Designing a nanobody against a Georgenia glutaredoxin

The site on this glutaredoxin from Georgenia poses a problem of mixed chemistry. Exposed strands and a neighbouring helix place greasy side chains between an arginine and acidic residues. A binder has to cover the nonpolar surface without stranding the charges, since burying a polar group is costly unless it finds a partner in place of water.

The target sequence is: MSTSPARVTVVTAPGCPFYAGVVNTLDKLAERHDLTVIEVLAQTPEGMVLVDEFRPAMMPLVLVDGVYFSEGVLPAERLEQRLAETRSA

The starting nanobody is: QVQLQESGGGLVQAGGSLRLSCAVSGISVYDAYMYWYRQAPGKQRELVAIILDSGTKIYADSAKGRFTISRDNTKNTVYLQMDNLKPEDTAVYYCNAKISLRDYWGQGTQVTVSS

Backbone model:
């Protein structure tokens, strides 16, 4: 069975205190999982659409394959489990 | 390697229509944010339209109601249908893909709208 990379979208704003931790977590997961990352600033047209749709209370907003996953601190172990489940399908 | 190649530009009279194509290789258009930009001589490059990986479409005010962005997964191609063209739409139109923390650009296609 062929699989495609998981698509991870990170919506953030300048100076977000959780951003560095999110990027670091995604970098580590990319060593073990096939994933692609799209970073979006909340003030861009595409960022405003995503913020309006998902209405996060905190940044960064993280989507996996277009579906809400988390906001603020990225729960690395939960994300890794999600990546393993979707990739095996 | 990722490559984007625009086509479909040309000379058209005001009120006319054109369809631009952006053929993409190296990535799937479903996995990226796909953009159309344009740049007239002496002006800044400006956004025209976006289609997100989800299929959500976003238009600049100048394009709303006249332009439609779309994609065809079997041909891995993004389109810009431009209707009711005006001389101020004259520009080089660029296709752009955002994925994997990078931006990929085509070389552009000239659209010239005569009055």

Residues are numbered sequentially along each chain, not by an antibody scheme. Every structure and binding outcome described here is computed rather than measured.

In the starting model, the binder's three CDR loops share the work. Its Asp31 and Asp53 lie against target Arg7, with Asp53 forming a salt bridge. Binder Tyr33 covers target Ile38, Val40 and Glu46, and that glutamate also takes a hydrogen bond from binder Tyr35 and a salt bridge from Lys98. Binder Ile50 and Ile58 rest on the target helix, while CDR3 runs along the strand around target Val37. Each step edits the current lead, initially this design, and is compared with it.

If the binder is given D31V, in CDR1, it is expected to bind the target worse. Valine still rests against target Arg7, but without the aspartate's complementary charge. Farther away, binder Leu101 loses its backbone hydrogen bond and packing with target Val37, so the effect may spread beyond the edited loop. Asp31 stays.

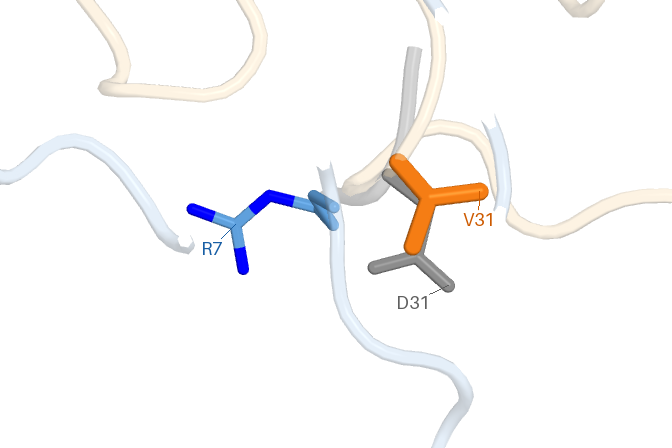
The D31V edit beside target Arg7, with the old side chain in gray, the new one in orange and target residues in blue. Throughout, dashed lines are the polar contacts of just the one model drawn; only those that persist from model to model count as bonds in the text.

Next the binder is modified through Y33N+I99V+L101V, and its predicted affinity falls sharply. The model can no longer place it on the target with confidence. The edits shrink Tyr33, Ile99 and Leu101, which met target Ile38, Val40 and Glu46, Thr36, and Val37 and Glu39, respectively. Lost packing is a plausible cause, but no single edit can be blamed, and none is kept.

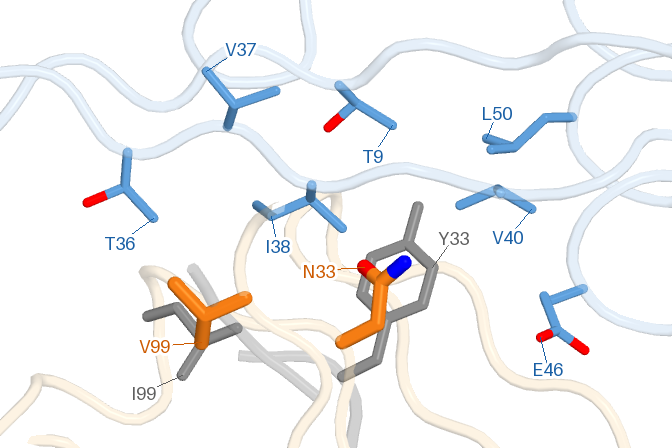
Y33N and I99V with target Thr36, Val37, Ile38, Val40 and Glu46.

The Y30R variant, in CDR1, is predicted to be affinity-neutral. Binder Tyr30 only grazes target Arg7, and the arginine replacing it finds no lasting partner. With little lost or gained, the current lead stands.

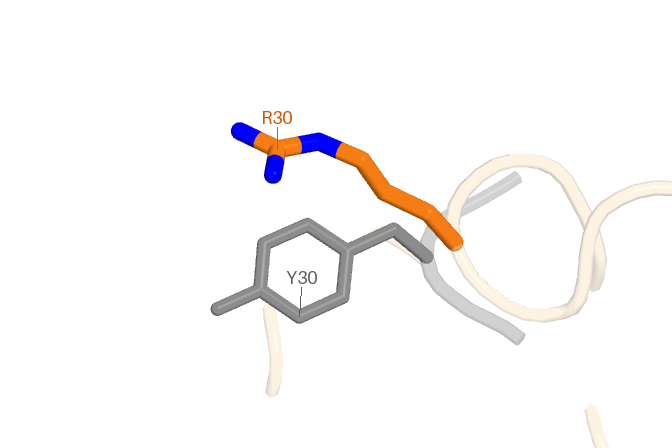
Y30R, with no target residue close enough to be drawn.

Under T56S, in CDR2, predicted binding is worse. Binder Thr56 brushes target Val49, whereas serine, one methyl group smaller, loses touch with the target. That light nonpolar contact may be worth more than it looks, and Thr56 is retained.

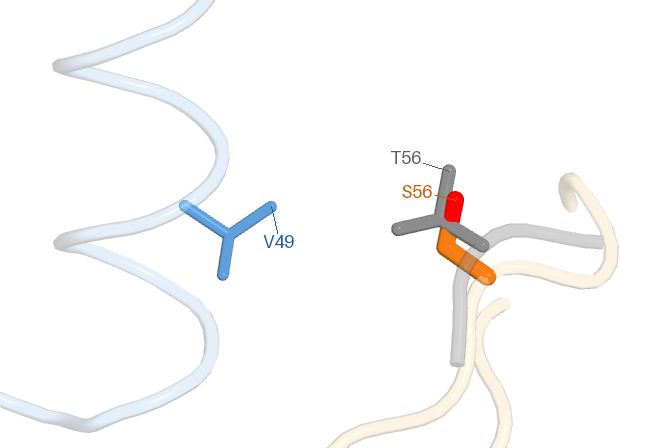
T56S near target Val49.

Given S54T, also in CDR2, the binder is predicted to bind better. Its Ser54 has no consistent contact, but threonine just reaches target Arg7 and Gly66. The extra methyl may fill a little space or steady the loop next to binder Asp53. This variant becomes the current lead.

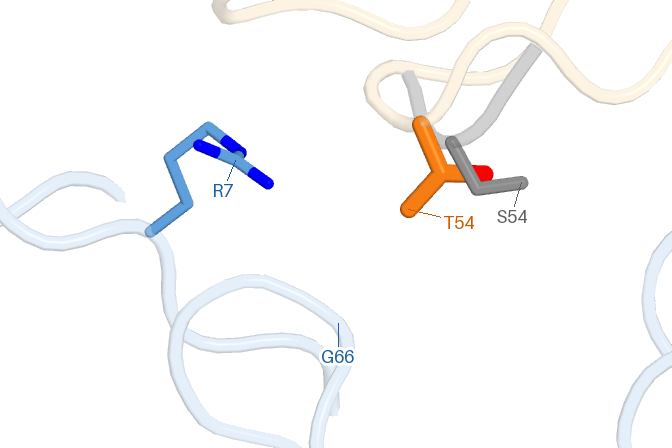
S54T with target Arg7 and Gly66.

When the binder is modified through D53T, its computed affinity falls steeply. Threonine still lies against target Arg7 but cannot form the salt bridge. The arginine instead gains a salt bridge with binder Asp31 and a backbone hydrogen bond from Tyr30, which apparently do not compensate. Where the charge sits seems to matter, and Asp53 stays.

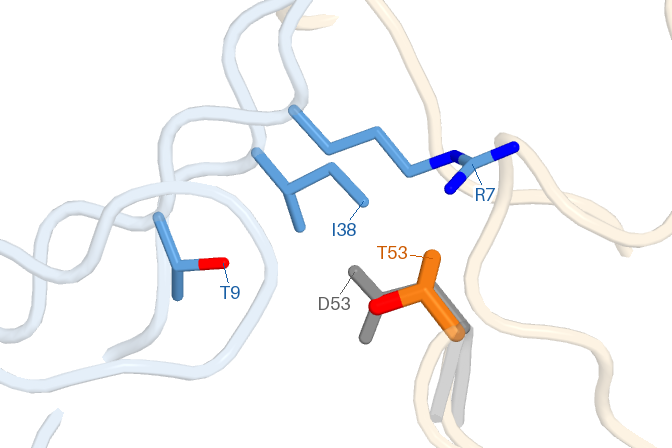
D53T with target Arg7, Thr9 and Ile38.

The Y33M+S100L+L101F variant is predicted to be strongly affinity-reducing. No reliable binding arrangement emerges. The edits remove the binder's ring over target Ile38 and Val40 and enlarge both CDR3 residues that hydrogen-bond to the backbone of target Val37. Backbone bonds can survive a new side chain, but only if it fits. Either disturbance could be responsible, and the set is discarded.

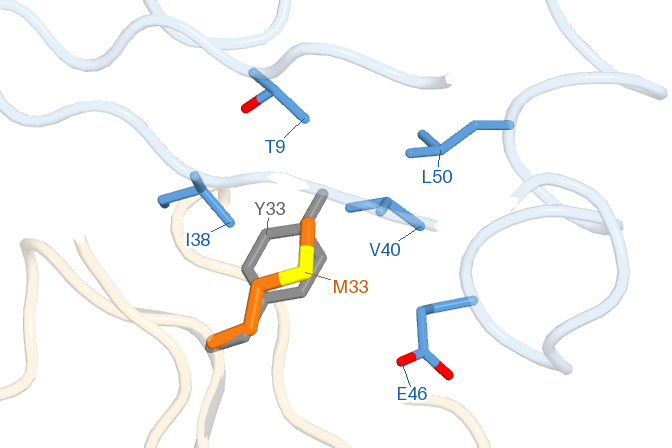
Y33M with target Ile38, Val40 and Glu46.

Under D31G, binding is expected to be worse. Where the binder's aspartate leaned on target Arg7, glycine makes only glancing contact with Arg7, Thr36 and Ile38. Losing both charge and packing, perhaps with a floppier loop, could account for this. The current lead is unchanged.

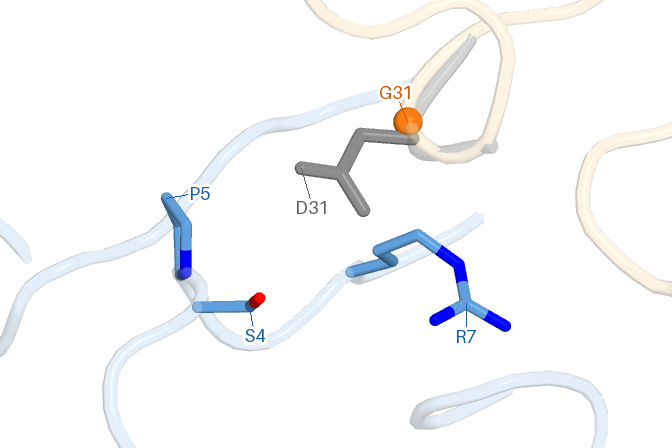
D31G with target Ser4, Pro5 and Arg7.

If the binder is given D31F, it is predicted to bind much worse. The ring keeps contact with target Arg7 and spreads onto Ser4 and Pro5, so a wider footprint is no guarantee of improvement. Valine, glycine and phenylalanine differ greatly in size but all lack a negative charge, suggesting that the charge is what makes binder Asp31 worth keeping.

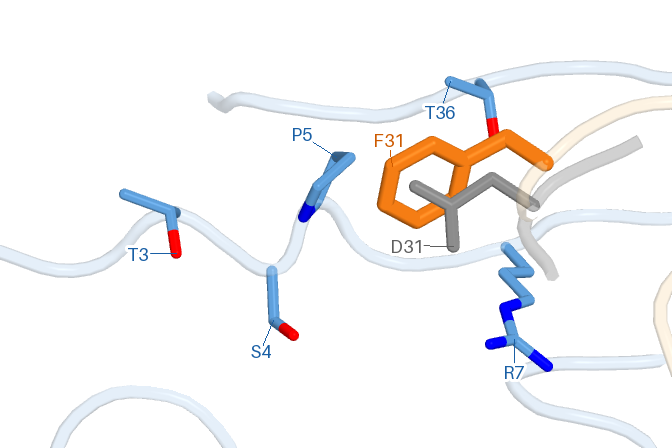
D31F with target Ser4, Pro5 and Arg7.

With the binder modified through Y33E, predicted affinity drops a long way. The model finds no trustworthy placement. A carboxylate here would replace the ring covering target Ile38 and Val40 and approach the like charge of Glu46. Glutamate, asparagine and methionine all lack that ring, which may be their shared weakness, though only glutamate is tested alone. The edit is dropped.

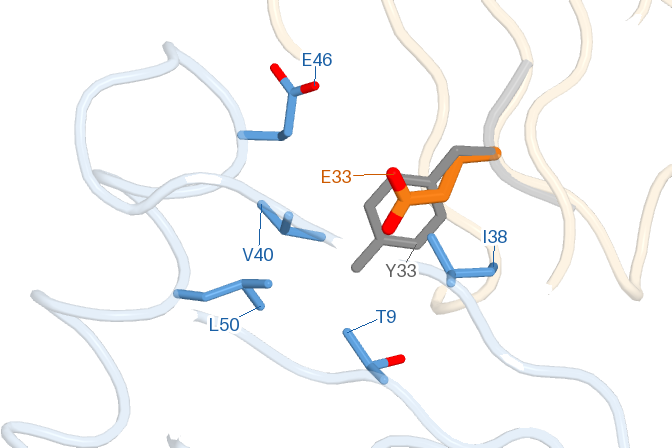
Y33E, laid onto the earlier design's pose, with target Ile38, Val40 and Glu46.

The Y35F variant, in CDR1, is computed to be strongly affinity-reducing. It removes only the hydroxyl through which binder Tyr35 hydrogen-bonds to target Glu46, yet the complex can no longer be modelled with confidence. A carboxylate covered by the binder probably needs that donor, so Tyr35 stays.

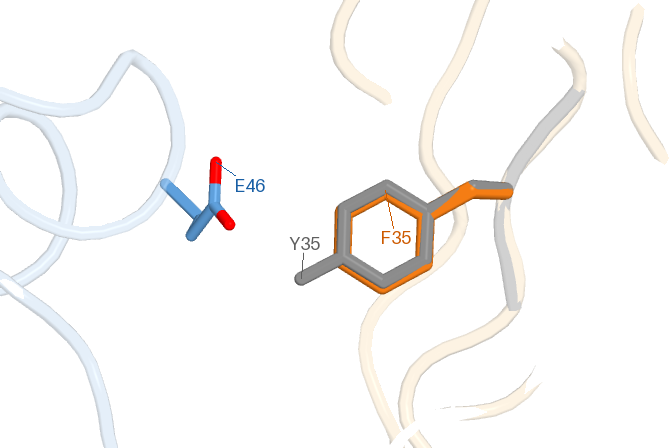
Y35F, laid onto the earlier design's pose, with target Glu46.

Under I99V, in CDR3, modelled binding is worse. Both side chains sit against target Thr36, so the contacts alone do not explain the decline. Valine is one carbon shorter and may fill the space less well. Binder Ile99 is retained.

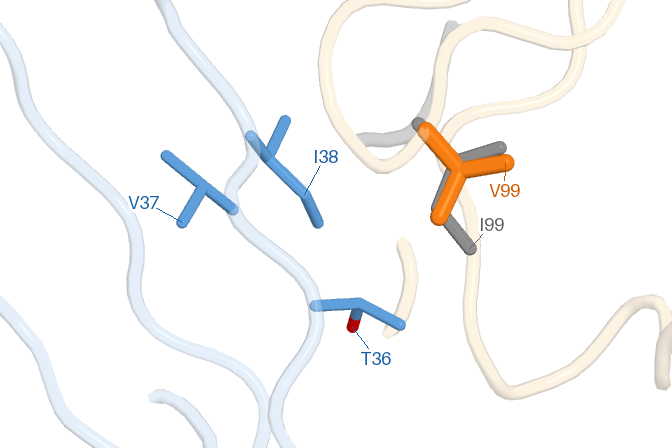
I99V with target Thr36, Val37 and Ile38.

Given I99F, the binder is expected to bind about as well as before. Phenylalanine rests on target Thr36 just as isoleucine does. Taken with valine, this suggests that the position needs a certain nonpolar bulk and gains nothing from more. The current lead stands.

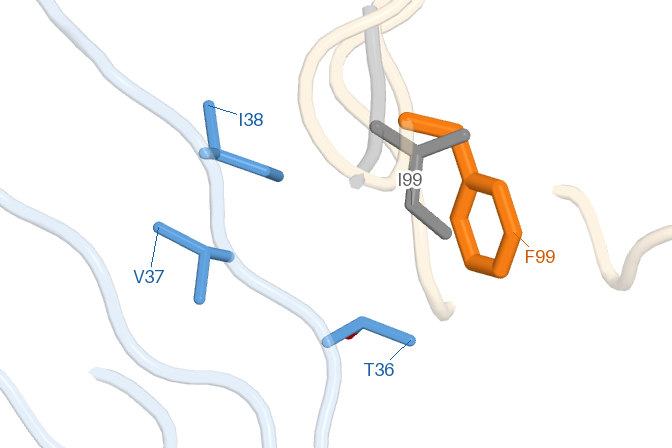
I99F with target Thr36, Val37 and Ile38.

When the binder is modified through A32L, in CDR1, its expected affinity falls sharply. Alanine and leucine each only skim target Ile38, so the contacts offer no explanation. The larger side chain might distort the loop carrying binder Asp31 and Tyr33. Ala32 stays.

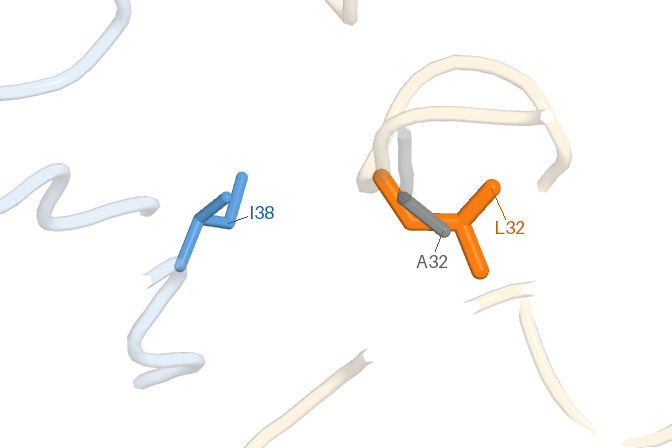
A32L near target Ile38.

The Y30R+Y33F+K57L variant is predicted to be affinity-enhancing. Binder Phe33 covers target Ile38, Val40 and Glu46 as tyrosine did, so the hydroxyl appears dispensable here, unlike that of Tyr35. Binder Arg30, like the tyrosine before it, grazes target Arg7, and CDR2 position 57 has no lasting contact before or after. Y30R alone was neutral in an earlier background, which points tentatively to the other edits, but neither is isolated. All three enter the current lead.

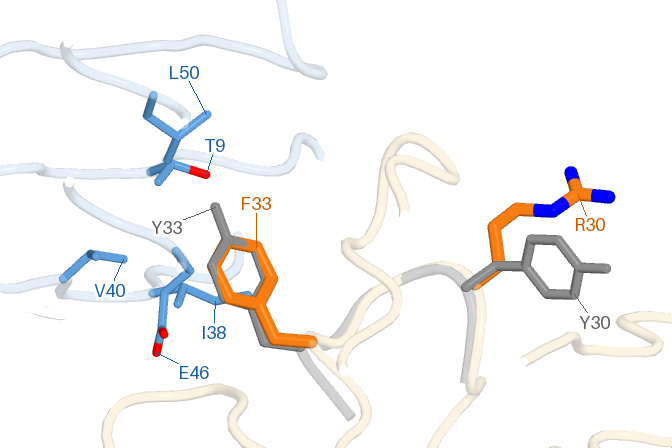
Y33F and Y30R, with target Ile38, Val40 and Glu46 among the residues drawn.

Under S100N, in CDR3, predicted binding is better. Asparagine preserves the serine's backbone hydrogen bond with target Val37, adds a side-chain hydrogen bond to that residue's backbone, and settles against target Thr36. An exposed strand edge offers unpaired backbone groups, and an amide seems well suited to meet them. This becomes the current lead.

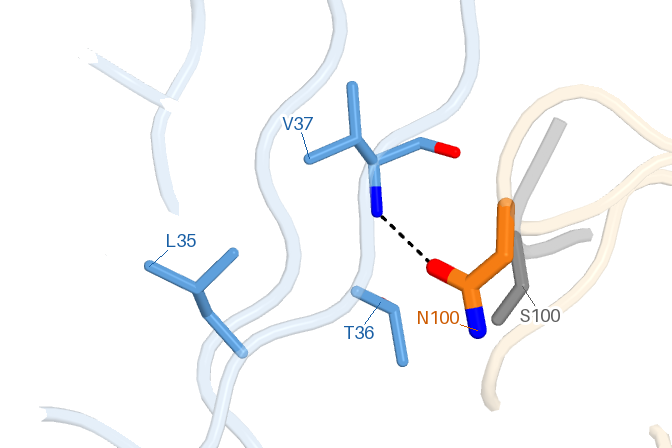
S100N with target Leu35, Thr36 and Val37.

If the binder is given F33Y+T54S+L57T, it is predicted to bind much worse. Its Tyr33 touches the same target residues as Phe33, Ser54 gives up the light contact with target Arg7 and Gly66, and position 57 remains out of contact. Elsewhere, binder Lys98 loses its salt bridge to target Glu46, while binder Asp31 and framework Leu47 come away from target Pro5 and Pro45, respectively. Undoing the helpful S54T probably contributes, but the edits cannot be separated, and none is kept.

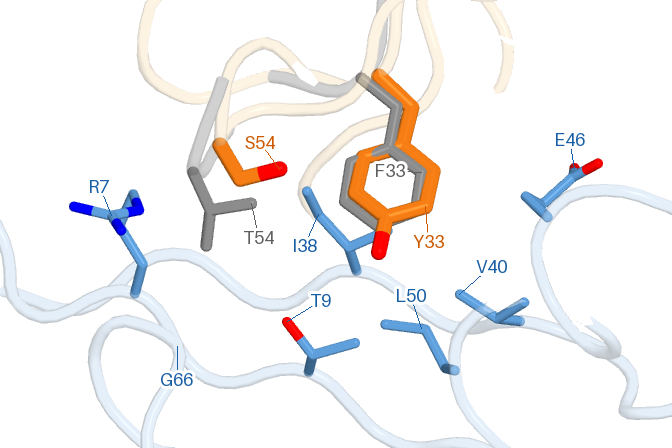
F33Y and T54S with target Arg7, Ile38, Val40, Glu46 and Gly66.

The best design overall therefore carries Y30R+Y33F+S54T+K57L+S100N. It is predicted to bind far better than the starting nanobody, and its interface is modelled with confidence. In that model, binder Arg30 hydrogen-bonds to target Ser4 but also sits near the like charge of Arg7, a possible liability.

Its sequence is: QVQLQESGGGLVQAGGSLRLSCAVSGISVRDAFMYWYRQAPGKQRELVAIILDTGTLIYADSAKGRFTISRDNTKNTVYLQMDNLKPEDTAVYYCNAKINLRDYWGQGTQVTVSS

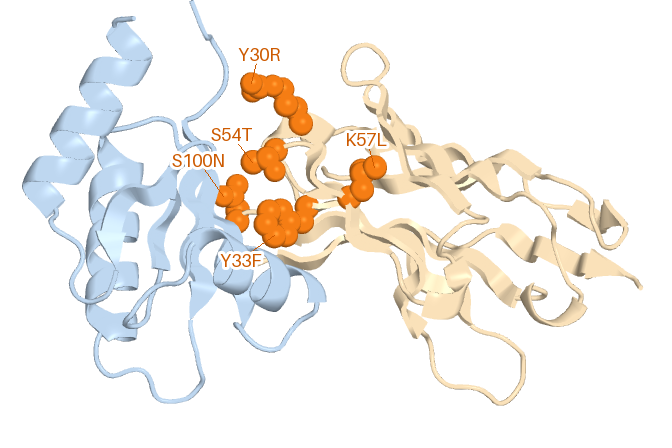
The whole final complex, with the target in pale blue, the binder in pale orange and side chains that differ from the start as orange spheres.

The predictions favor a binder that answers both of the site's central charges. Target Arg7 is best met by aspartates at binder positions 53 and 31, and target Glu46 by the hydroxyl of binder Tyr35, with Lys98 supplying a salt bridge. Between those charges, target Ile38 and Val40 suit an aromatic ring at binder position 33, phenylalanine in the best design. Binder Leu47, Ile50 and Ile58 cover the helix, though they are never varied.

Along the target strand, the predictions favor a nonpolar side chain at least as large as isoleucine at binder position 99, and asparagine at 100 to bond with the backbone of target Val37. At the rim, threonine is preferred to serine at binder positions 54 and 56. The changes to avoid are neutralizing either aspartate, removing the Tyr35 hydroxyl, replacing the ring at 33 with an acid, shrinking position 99, and putting a bulky residue in place of Ala32.